# Changing an antibody Fv at its interface with a CooT family protein

The starting design is an antibody Fv whose VH and VL loops both rest against the target, a CooT family nickel-binding protein from Chloroflexota. All structures here are predicted, and every binding verdict is computed from them rather than measured.

Target sequence: MCQAKILLQRDGGREVWMEDVTHLRVEGDVIWLTRLFESPTTVQARILEADFLEHTVLLIPINNEDEVHG

Starting design: VH: QVQLPESGPRLVKPSETLSLTCSVSGESINKPLIYWTWIRQHPGKGLEWIGNIDNIGTTHYSPSLKTRLTISIDTSKNQFYLRLNSATAADTAVYYCARERPLKKTIGILFRAMDVWGQGTTVTVSS VL: DIVMTQSPLSLPVTPGEPASISCRSSQSVVKVDGKSLLDWYLQKPGQSPQLLIYLASNRASGVPDRFSGSGSGTYFTLKISRVEAEDVGVYYCMQHHYLPHTFGQGTKVEIK

The predicted pose of the binder on its target:
Amino acid sequence: MCQAKILLQRDGGREVWMEDVTHLRVEGDVIWLTRLFESPTTVQARILEADFLEHTVLLIPINNEDEVHG
Amino acid sequence: QVQLPESGPRLVKPSETLSLTCSVSGESINKPLIYWTWIRQHPGKGLEWIGNIDNIGTTHYSPSLKTRLTISIDTSKNQFYLRLNSATAADTAVYYCARERPLKKTIGILFRAMDVWGQGTTVTVSS
Amino acid sequence: DIVMTQSPLSLPVTPGEPASISCRSSQSVVKVDGKSLLDWYLQKPGQSPQLLIYLASNRASGVPDRFSGSGSGTYFTLKISRVEAEDVGVYYCMQHHYLPHTFGQGTKVEIK
């Protein structure tokens, strides 16, 4: 089973954000990330790089800091 | 106002299929980032999560029900559905649908909760 | 499955007095970013559940400020600073970090 590390591009450089990710889905500017037995994590971001040899995906968050209410 | 009335037969015979509809009013079900969720409550007991579905048909199912369970969505009718095959008396419960939508965003991460629930519908599985 | 354990299961109260309900998870429900995916619901008699608190401590829209939530990881508390008659019902905690999502057994709050 192929598992990925998710890296975030931030002001201080790249950091490992999530490990053991088994599924990634892109839906517009939203990335869905799933680890076994966990509910999906949803983040507004773009993919900057995917390295299939290293099993890494580099994301850059899209700047959205406000709360969402209905 | 968003409302989520549940509907379907009140009585289901053992071995038959339990089928319920959640009709969403006051909001389009065809919105990204929202889960449409089924919950049930057995007589005199607490709440049990059944599963959910998003607007493009992606589902998550409770493992205890997964082999008998189908959740589906029809965005043109603004409805989503619960189908539970091979019903037994253990499936007797009040069934709720709920909207699970983002209520908070922090550093791009979206956090959901079930902020609107239907009124519930009682299903009895009996001969 | 993650077991959510509430205490007490029955809580008789006098109006105007405080109430406190605890919820413990069998595993940490903290998401990678530090948020606890723990919500509180109230089911009033004859009604469907309603959201009270999300992410351990945020009040849902329209929920009075006498309700507060706290805790992180595996142990969480819901407090009502002054119980009112309309607060009777069964309170449930729920974790949604792991699949399946799981609820506590419920705490029945009633006026004595």

Numbering is sequential along each chain, not by an antibody scheme. Binder residues are marked VH or VL; unmarked residues belong to the target.

In CDR-H3, VH G108 and VH L110 pair backbones with Q44 and T42, while VH I109 leans on W17. VH D54 forms a salt bridge with R25, and CDR-L3 holds the loop from F37 to S39. Each variant is made from and compared with the baseline, the best design so far.

## VH L33→F and VH I107→Y

VH L33 rests on V30, and VH I107 grazes R10 and V43. With both made aromatic, is the variant a tighter or a looser binder than the baseline?

Prediction: Neither; affinity is about the same, and the baseline stays. VH Y107 lies against R10 and VH N55 gains a hydrogen bond to E27, but VH F33 only brushes W32. The gains may offset the lost V30 packing.

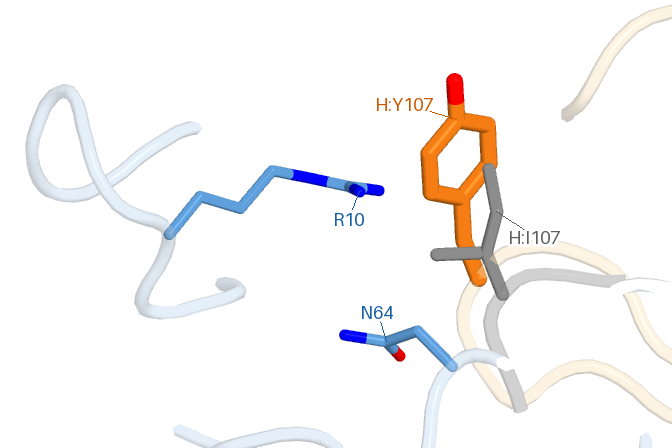
VH I107→Y beside R10 and N64, with the old side chain gray, the new one orange and target residues blue. The close-ups each come from a single predicted structure, whose polar contacts are dashed; the discussion ignores those that don't recur across predictions.

## VH R112→Y and VL L99→V

VH R112 contacts W32 and hydrogen-bonds to T42; VL L99 pairs backbones with F37 and touches E38 and S39. Do tyrosine and valine make a stronger binder?

Prediction: No, roughly equivalent, and neither is kept. VH Y112 lies against T42, and VL V99 loses only the E38 contact. New packing, including VH L33 on W32, may compensate.

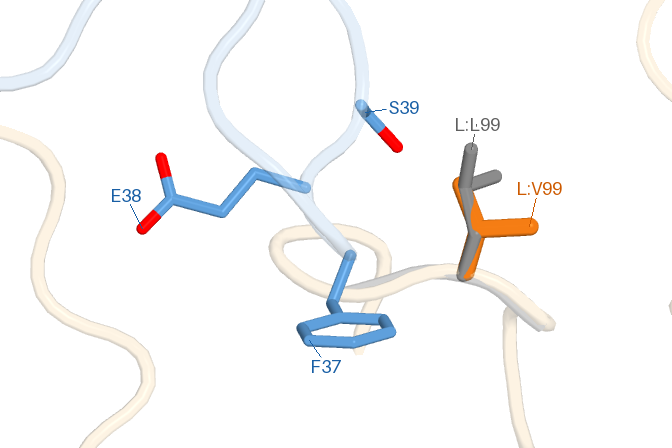
VL L99→V with F37, E38 and S39.

## VH K105→G and VH I109→H

VH K105 hydrogen-bonds to Q44 and touches N64, while VH I109 sits against W17. What impact do glycine and histidine have on binding strength?

Prediction: It decreases. The variant cannot be placed reliably on the target, so its contacts are unknown. Glycine may loosen the loop, or polar histidine may suit W17 poorly.

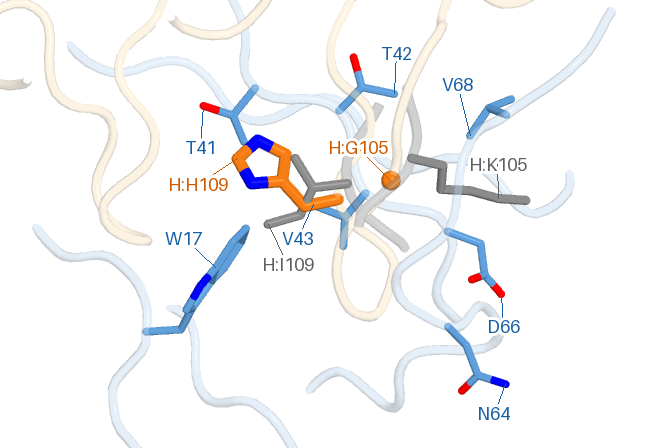
VH K105→G and VH I109→H with W17, T41, T42, V43, N64, D66 and V68.

## VH I109→V and VH L110→F

VH I109 touches W17, and VH L110 meets T42 through packing and a backbone bond. Are valine and phenylalanine an upgrade for binding?

Prediction: Yes, and this variant becomes the baseline. VH V109 contacts W17 and V43, while VH F110 keeps its hold on T42 and reaches V30 and Q44. The ring probably covers these strands more fully, though the two changes share the credit.

The target's tail also gains contacts: VH R101 bonds to the H69 backbone, VH K104 meets V68 and VL Y54 meets G70. VH R112 gives up its packing against W32.

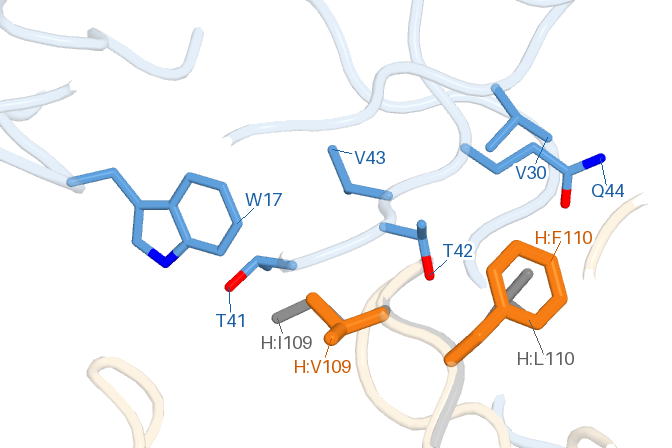
VH I109→V and VH L110→F with W17, V30 and T41 through Q44.

## VH R112→W and VL H97→Y

VH R112 hydrogen-bonds to T42; VL H97 touches E38 and pairs backbones with S39. If built with tryptophan and tyrosine, would the variant beat the baseline?

Prediction: Probably not; it would fall far short. VL Y97 adds hydrogen bonds to R35 and E38, and VH W112 settles against W32. Losing the T42 bond and the VH R101 bond to H69 may contribute, but hardly explains so large a drop.

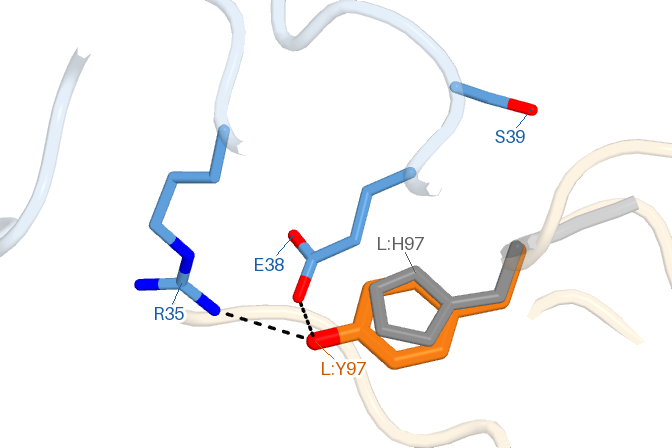
VL H97→Y with R35, E38 and S39.

## VL V32→Y and VL H97→A

VL V32 nestles against W17 and M18, and VL H97 lies on E38. Do tyrosine and alanine improve complementarity?

Prediction: No, binding worsens. VL Y32 trades W17 for T41, and VL A97 keeps only the backbone bond to S39. The lost packing seems to outweigh a new salt bridge from VL K31 to E38.

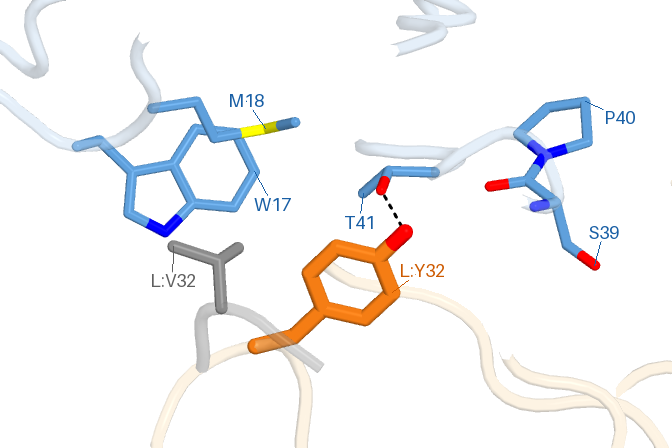
VL V32→Y with W17, M18, S39, P40 and T41.

## VH L33→W and VH R101→S

VH L33 contacts V30, and VH R101 bonds to the H69 backbone. With tryptophan and serine, is binding tighter or looser?

Prediction: Looser. Each new residue only skims its predecessor's partner, and tail contacts at D66, V68 and G70 disappear. A weaker hold on the tail is a plausible cause, despite gains at E27 and W32.

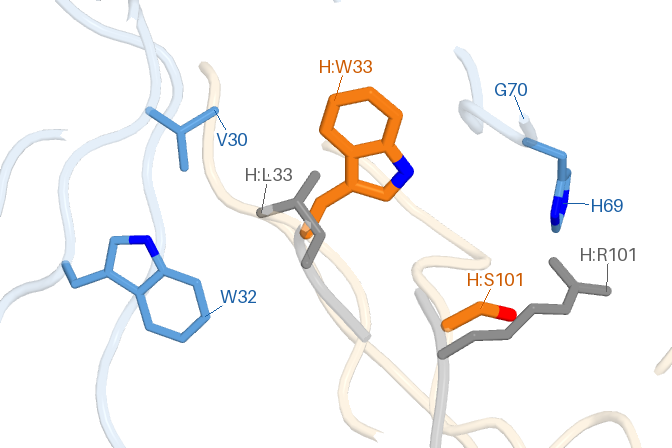
VH L33→W and VH R101→S with V30, W32, H69 and G70.

## VH L103→Q and VL K31→Y

VH L103 pairs backbones with H69, and VL K31 rests on T41. Is the glutamine and tyrosine variant a stronger binder?

Prediction: No, weaker. Both contacts survive, and VL Y31 adds a hydrogen bond to T41. The cost may lie in the tail, where the bonds from VH R101 to H69 and VL S61 to G70 are lost.

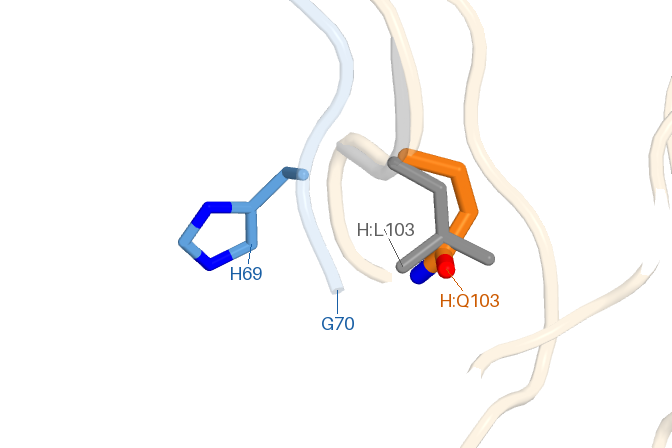
VH L103→Q with H69 and G70.

## VH L33→I and VL H97→R

VH L33 touches V30, while VL H97 meets E38 and the S39 backbone. How do isoleucine and arginine affect binding strength?

Prediction: It is essentially unaffected, so the baseline stands. VH I33 reaches both V30 and W32. VL R97 forms a salt bridge with E38 but approaches the positive R35, so attraction and repulsion may cancel.

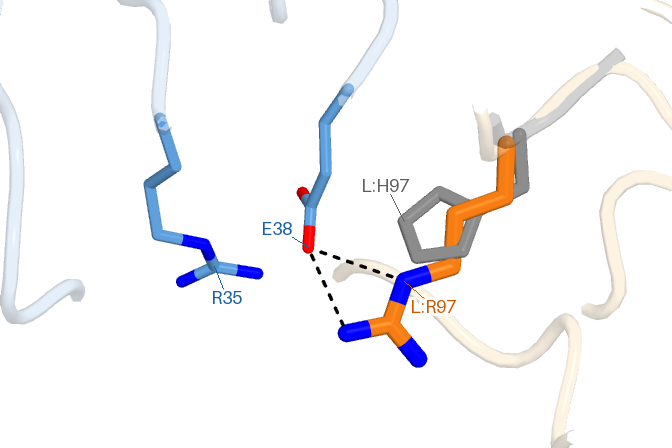
VL H97→R with R35 and E38.

## VH L103→S and VH I107→E

VH L103 and VH I107 use their backbones to bond with H69 and D66, respectively. Are serine and glutamate an upgrade?

Prediction: No, a sideways move that is not carried forward. Both backbone bonds persist, which may explain the tolerance. VH E107 gains a salt bridge with R10, while VH R101 exchanges its H69 hydrogen bond for packing, suggesting that this bond is not essential.

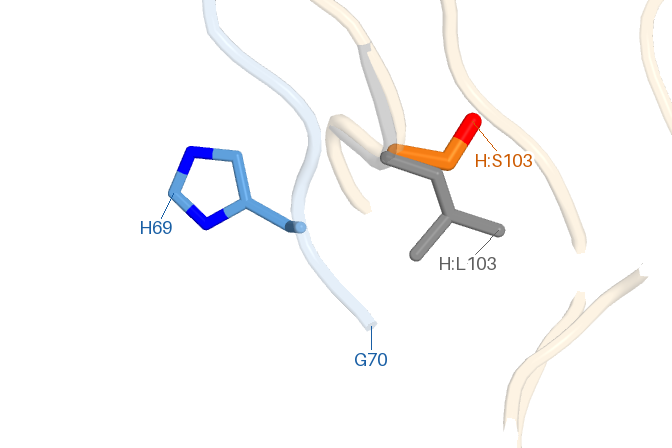
VH L103→S with H69 and G70.

## VH R101→F and VH L103→R

VH R101 and VH L103 both bond to the H69 backbone. Would a variant built with phenylalanine and arginine outdo the baseline?

Prediction: Probably not; it would trail by a wide margin. VH F101 lies against H69 and G70, but VH R103 finds no lasting contact. VH K105 also loses its bonds to N63 and E67, including a salt bridge, so a broad loosening of the tail is the likely cause.

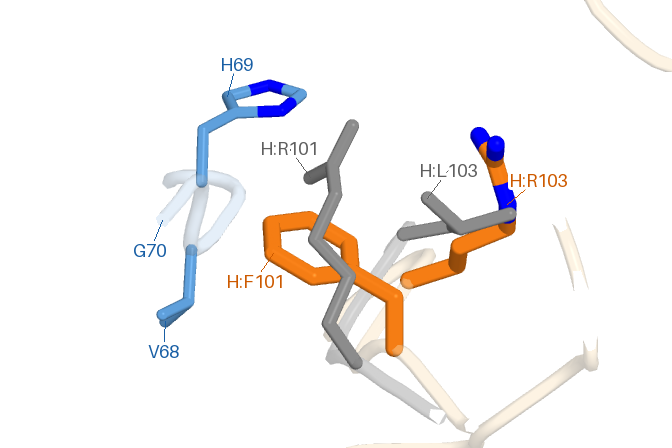
VH R101→F and VH L103→R with V68, H69 and G70.

## VH R112→K and VL R59→G

VH R112 hydrogen-bonds to T42, and VL R59 just reaches G70. Do lysine and glycine improve the fit?

Prediction: No, binding worsens. VH K112 only grazes W32 and T42, VL G59 has no stable contact, and VL Y54 leaves G70. Positive charge alone may not replace arginine's reach, though the glycine could also be responsible.

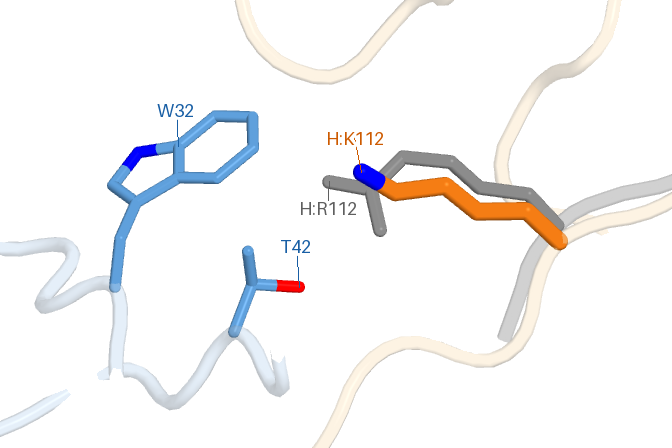
VH R112→K with W32 and T42.

## VH I56→T and VH I107→L

VH I56 presses against R25, and the VH I107 backbone bonds to D66. With threonine and leucine, is the variant tighter or looser?

Prediction: Tighter, and both changes enter the baseline. VH T56 lightly touches R25 and E27, and VH L107 keeps the D66 bond. Elsewhere, VL K31 gains a hydrogen bond to T41 and VL S61 settles against G70. A small polar residue may suit the charged R25 and E27 patch, but the local contacts do not clearly explain the gain.

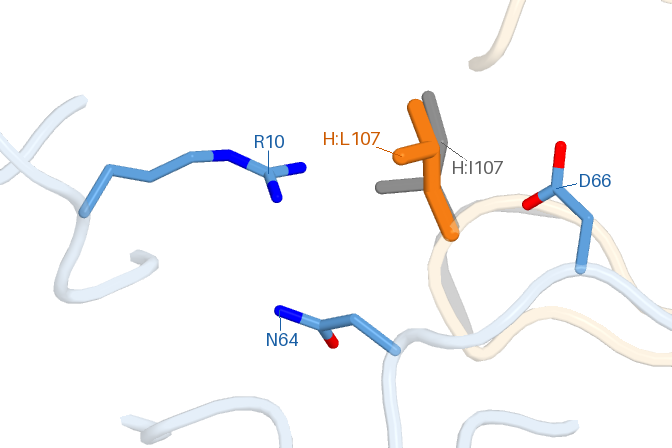
VH I107→L with R10, N64 and D66.

## VH G108→P and VL H96→I

VH G108 and VL H96 bond through their backbones to Q44 and S39, respectively. Do proline and isoleucine give a stronger binder?

Prediction: No, weaker. Both bonds remain, and VH P108 meets L8, V43 and P61. However, VH V109 loses V43, VH F110 loses V30 and VH K104 loses V68, suggesting that the rigid proline displaces its neighbours.

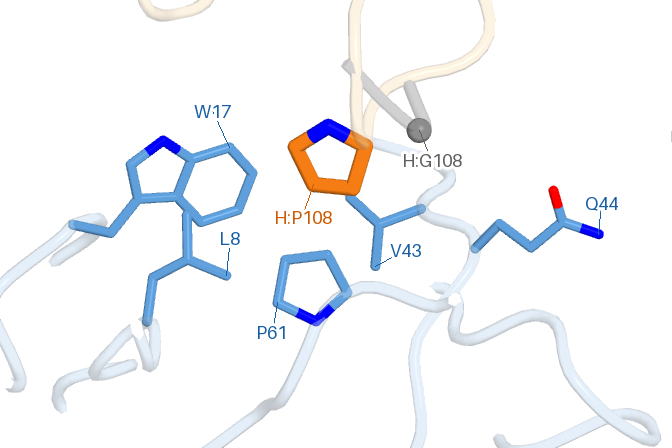
VH G108→P with L8, W17, V43, Q44 and P61.

## VH P102→R and VH F110→Y

VH P102 brushes H69, and VH F110 covers V30, T42 and Q44. What do arginine and tyrosine do to binding strength?

Prediction: It decreases sharply. VH R102 forms a salt bridge with E67 and bonds to H69, while VH R101 loses its own H69 bond. VH Y110 adds V43 packing and a Q44 hydrogen bond. These contacts do not explain the fall; removing proline's restraint or burying a hydroxyl might.

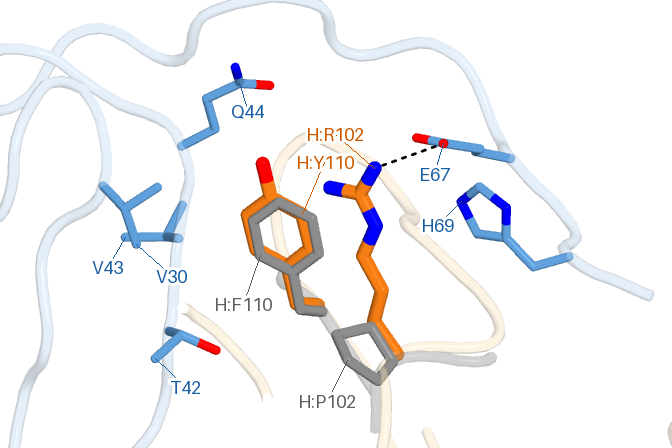
VH P102→R and VH F110→Y with V30, T42, V43, Q44, E67 and H69.

## VH V109→I and VH F110→L

VH V109 contacts W17 and V43, and VH F110 spans V30, T42 and Q44. Is restoring the starting residues an upgrade?

Prediction: No, a downgrade. VH I109 keeps both partners, but VH L110 holds only T42, and VH K104 leaves V68. This points to the value of the ring, although the two changes are again made together.

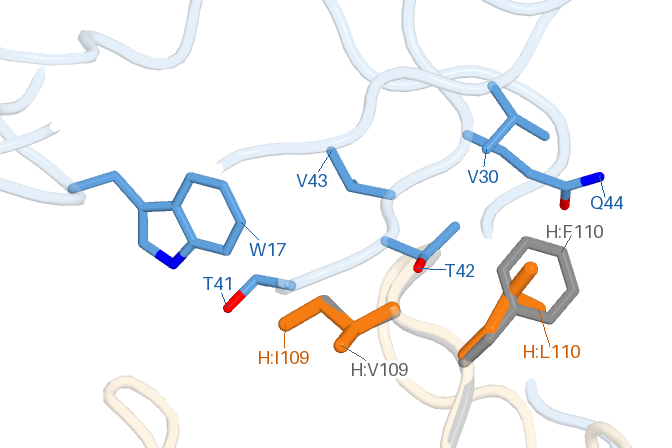
VH V109→I and VH F110→L with W17, V30 and T41 through Q44.

## VH P102→L and VH R112→Q

VH P102 skims H69, and VH R112 hydrogen-bonds to T42. Built with leucine and glutamine, would the variant beat the baseline?

Prediction: Probably not; it would fall short. VH L102 rests on H69, but VH Q112 scarcely reaches T42, and VL K31 loses its T41 bond. A poorer grip on this strand or a more flexible loop could be responsible.

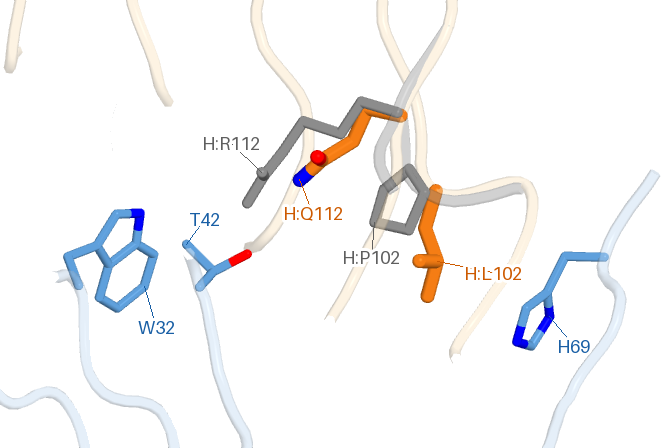
VH P102→L and VH R112→Q with W32, T42 and H69.

## VH T56→I and VH G108→P

VH T56 lightly touches R25 and E27, and VH G108 pairs backbones with Q44. Do isoleucine and proline improve complementarity?

Prediction: No, binding worsens. VH I56 regains its packing against R25, and VH P108 keeps the Q44 bond while meeting V43 and P61. Two bonds to H69 and the V68 contact vanish. Both variants with this proline lose V68, consistent with a distorted CDR-H3.

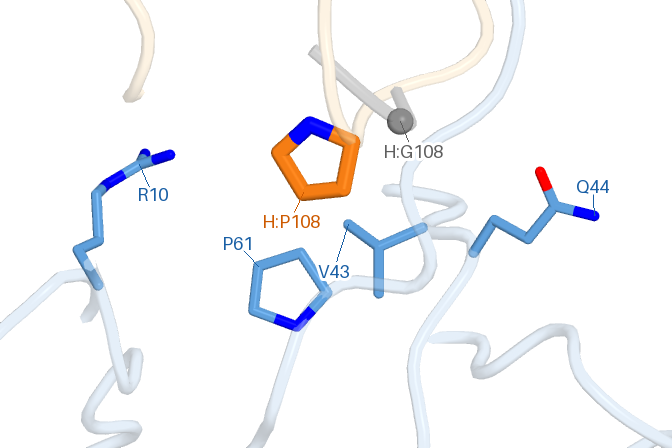
VH G108→P with R10, V43, Q44 and P61.

## The resulting design

The best design overall carries VH I56→T, VH I107→L, VH I109→V and VH L110→F. It is predicted to bind far better than the start, with a confidently modelled interface.

Final design: VH: QVQLPESGPRLVKPSETLSLTCSVSGESINKPLIYWTWIRQHPGKGLEWIGNIDNTGTTHYSPSLKTRLTISIDTSKNQFYLRLNSATAADTAVYYCARERPLKKTLGVFFRAMDVWGQGTTVTVSS VL: DIVMTQSPLSLPVTPGEPASISCRSSQSVVKVDGKSLLDWYLQKPGQSPQLLIYLASNRASGVPDRFSGSGSGTYFTLKISRVEAEDVGVYYCMQHHYLPHTFGQGTKVEIK

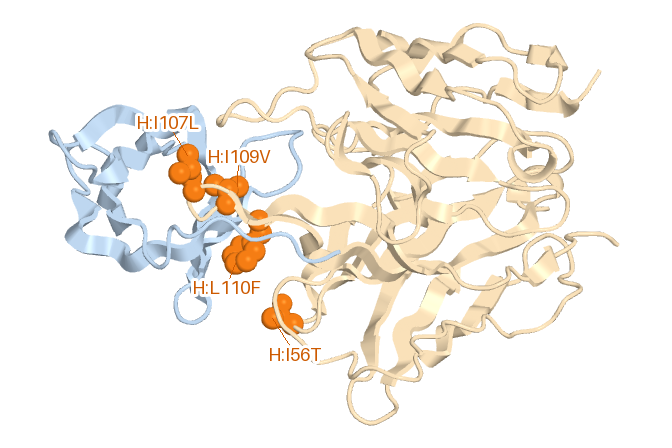
The final complex, with the target pale blue, the binder pale orange and side chains that differ from the start as orange spheres.

## What does this target want from a binder?

The predictions favor a CDR-H3 that pairs backbones with T42 and Q44, with glycine at VH 108, a compact hydrophobic valine at VH 109 against W17 and V43, and phenylalanine at VH 110 reaching V30. They also favor holding the tail from N63 to G70 through VH R101, VH K104, VH K105 and the backbones of VH 103 and VH 107, with VH P102 retained.

Around this core, the favored design keeps CDR-L3 bonded to F37 and S39, VL V32 against W17 and M18, and an aliphatic VH 33 on V30. Acidic VH D54 pairs with R25, with the small VH T56 nearby. VH R112 bonds to T42, and among its replacements only the tyrosine variant holds level.

Because the changes come in pairs, single-position lessons remain inferences. The predictions argue against proline at VH 108, replacing VH R101 or VH P102, and adding bulky residues that gain local contacts while loosening the hold on the strand or tail.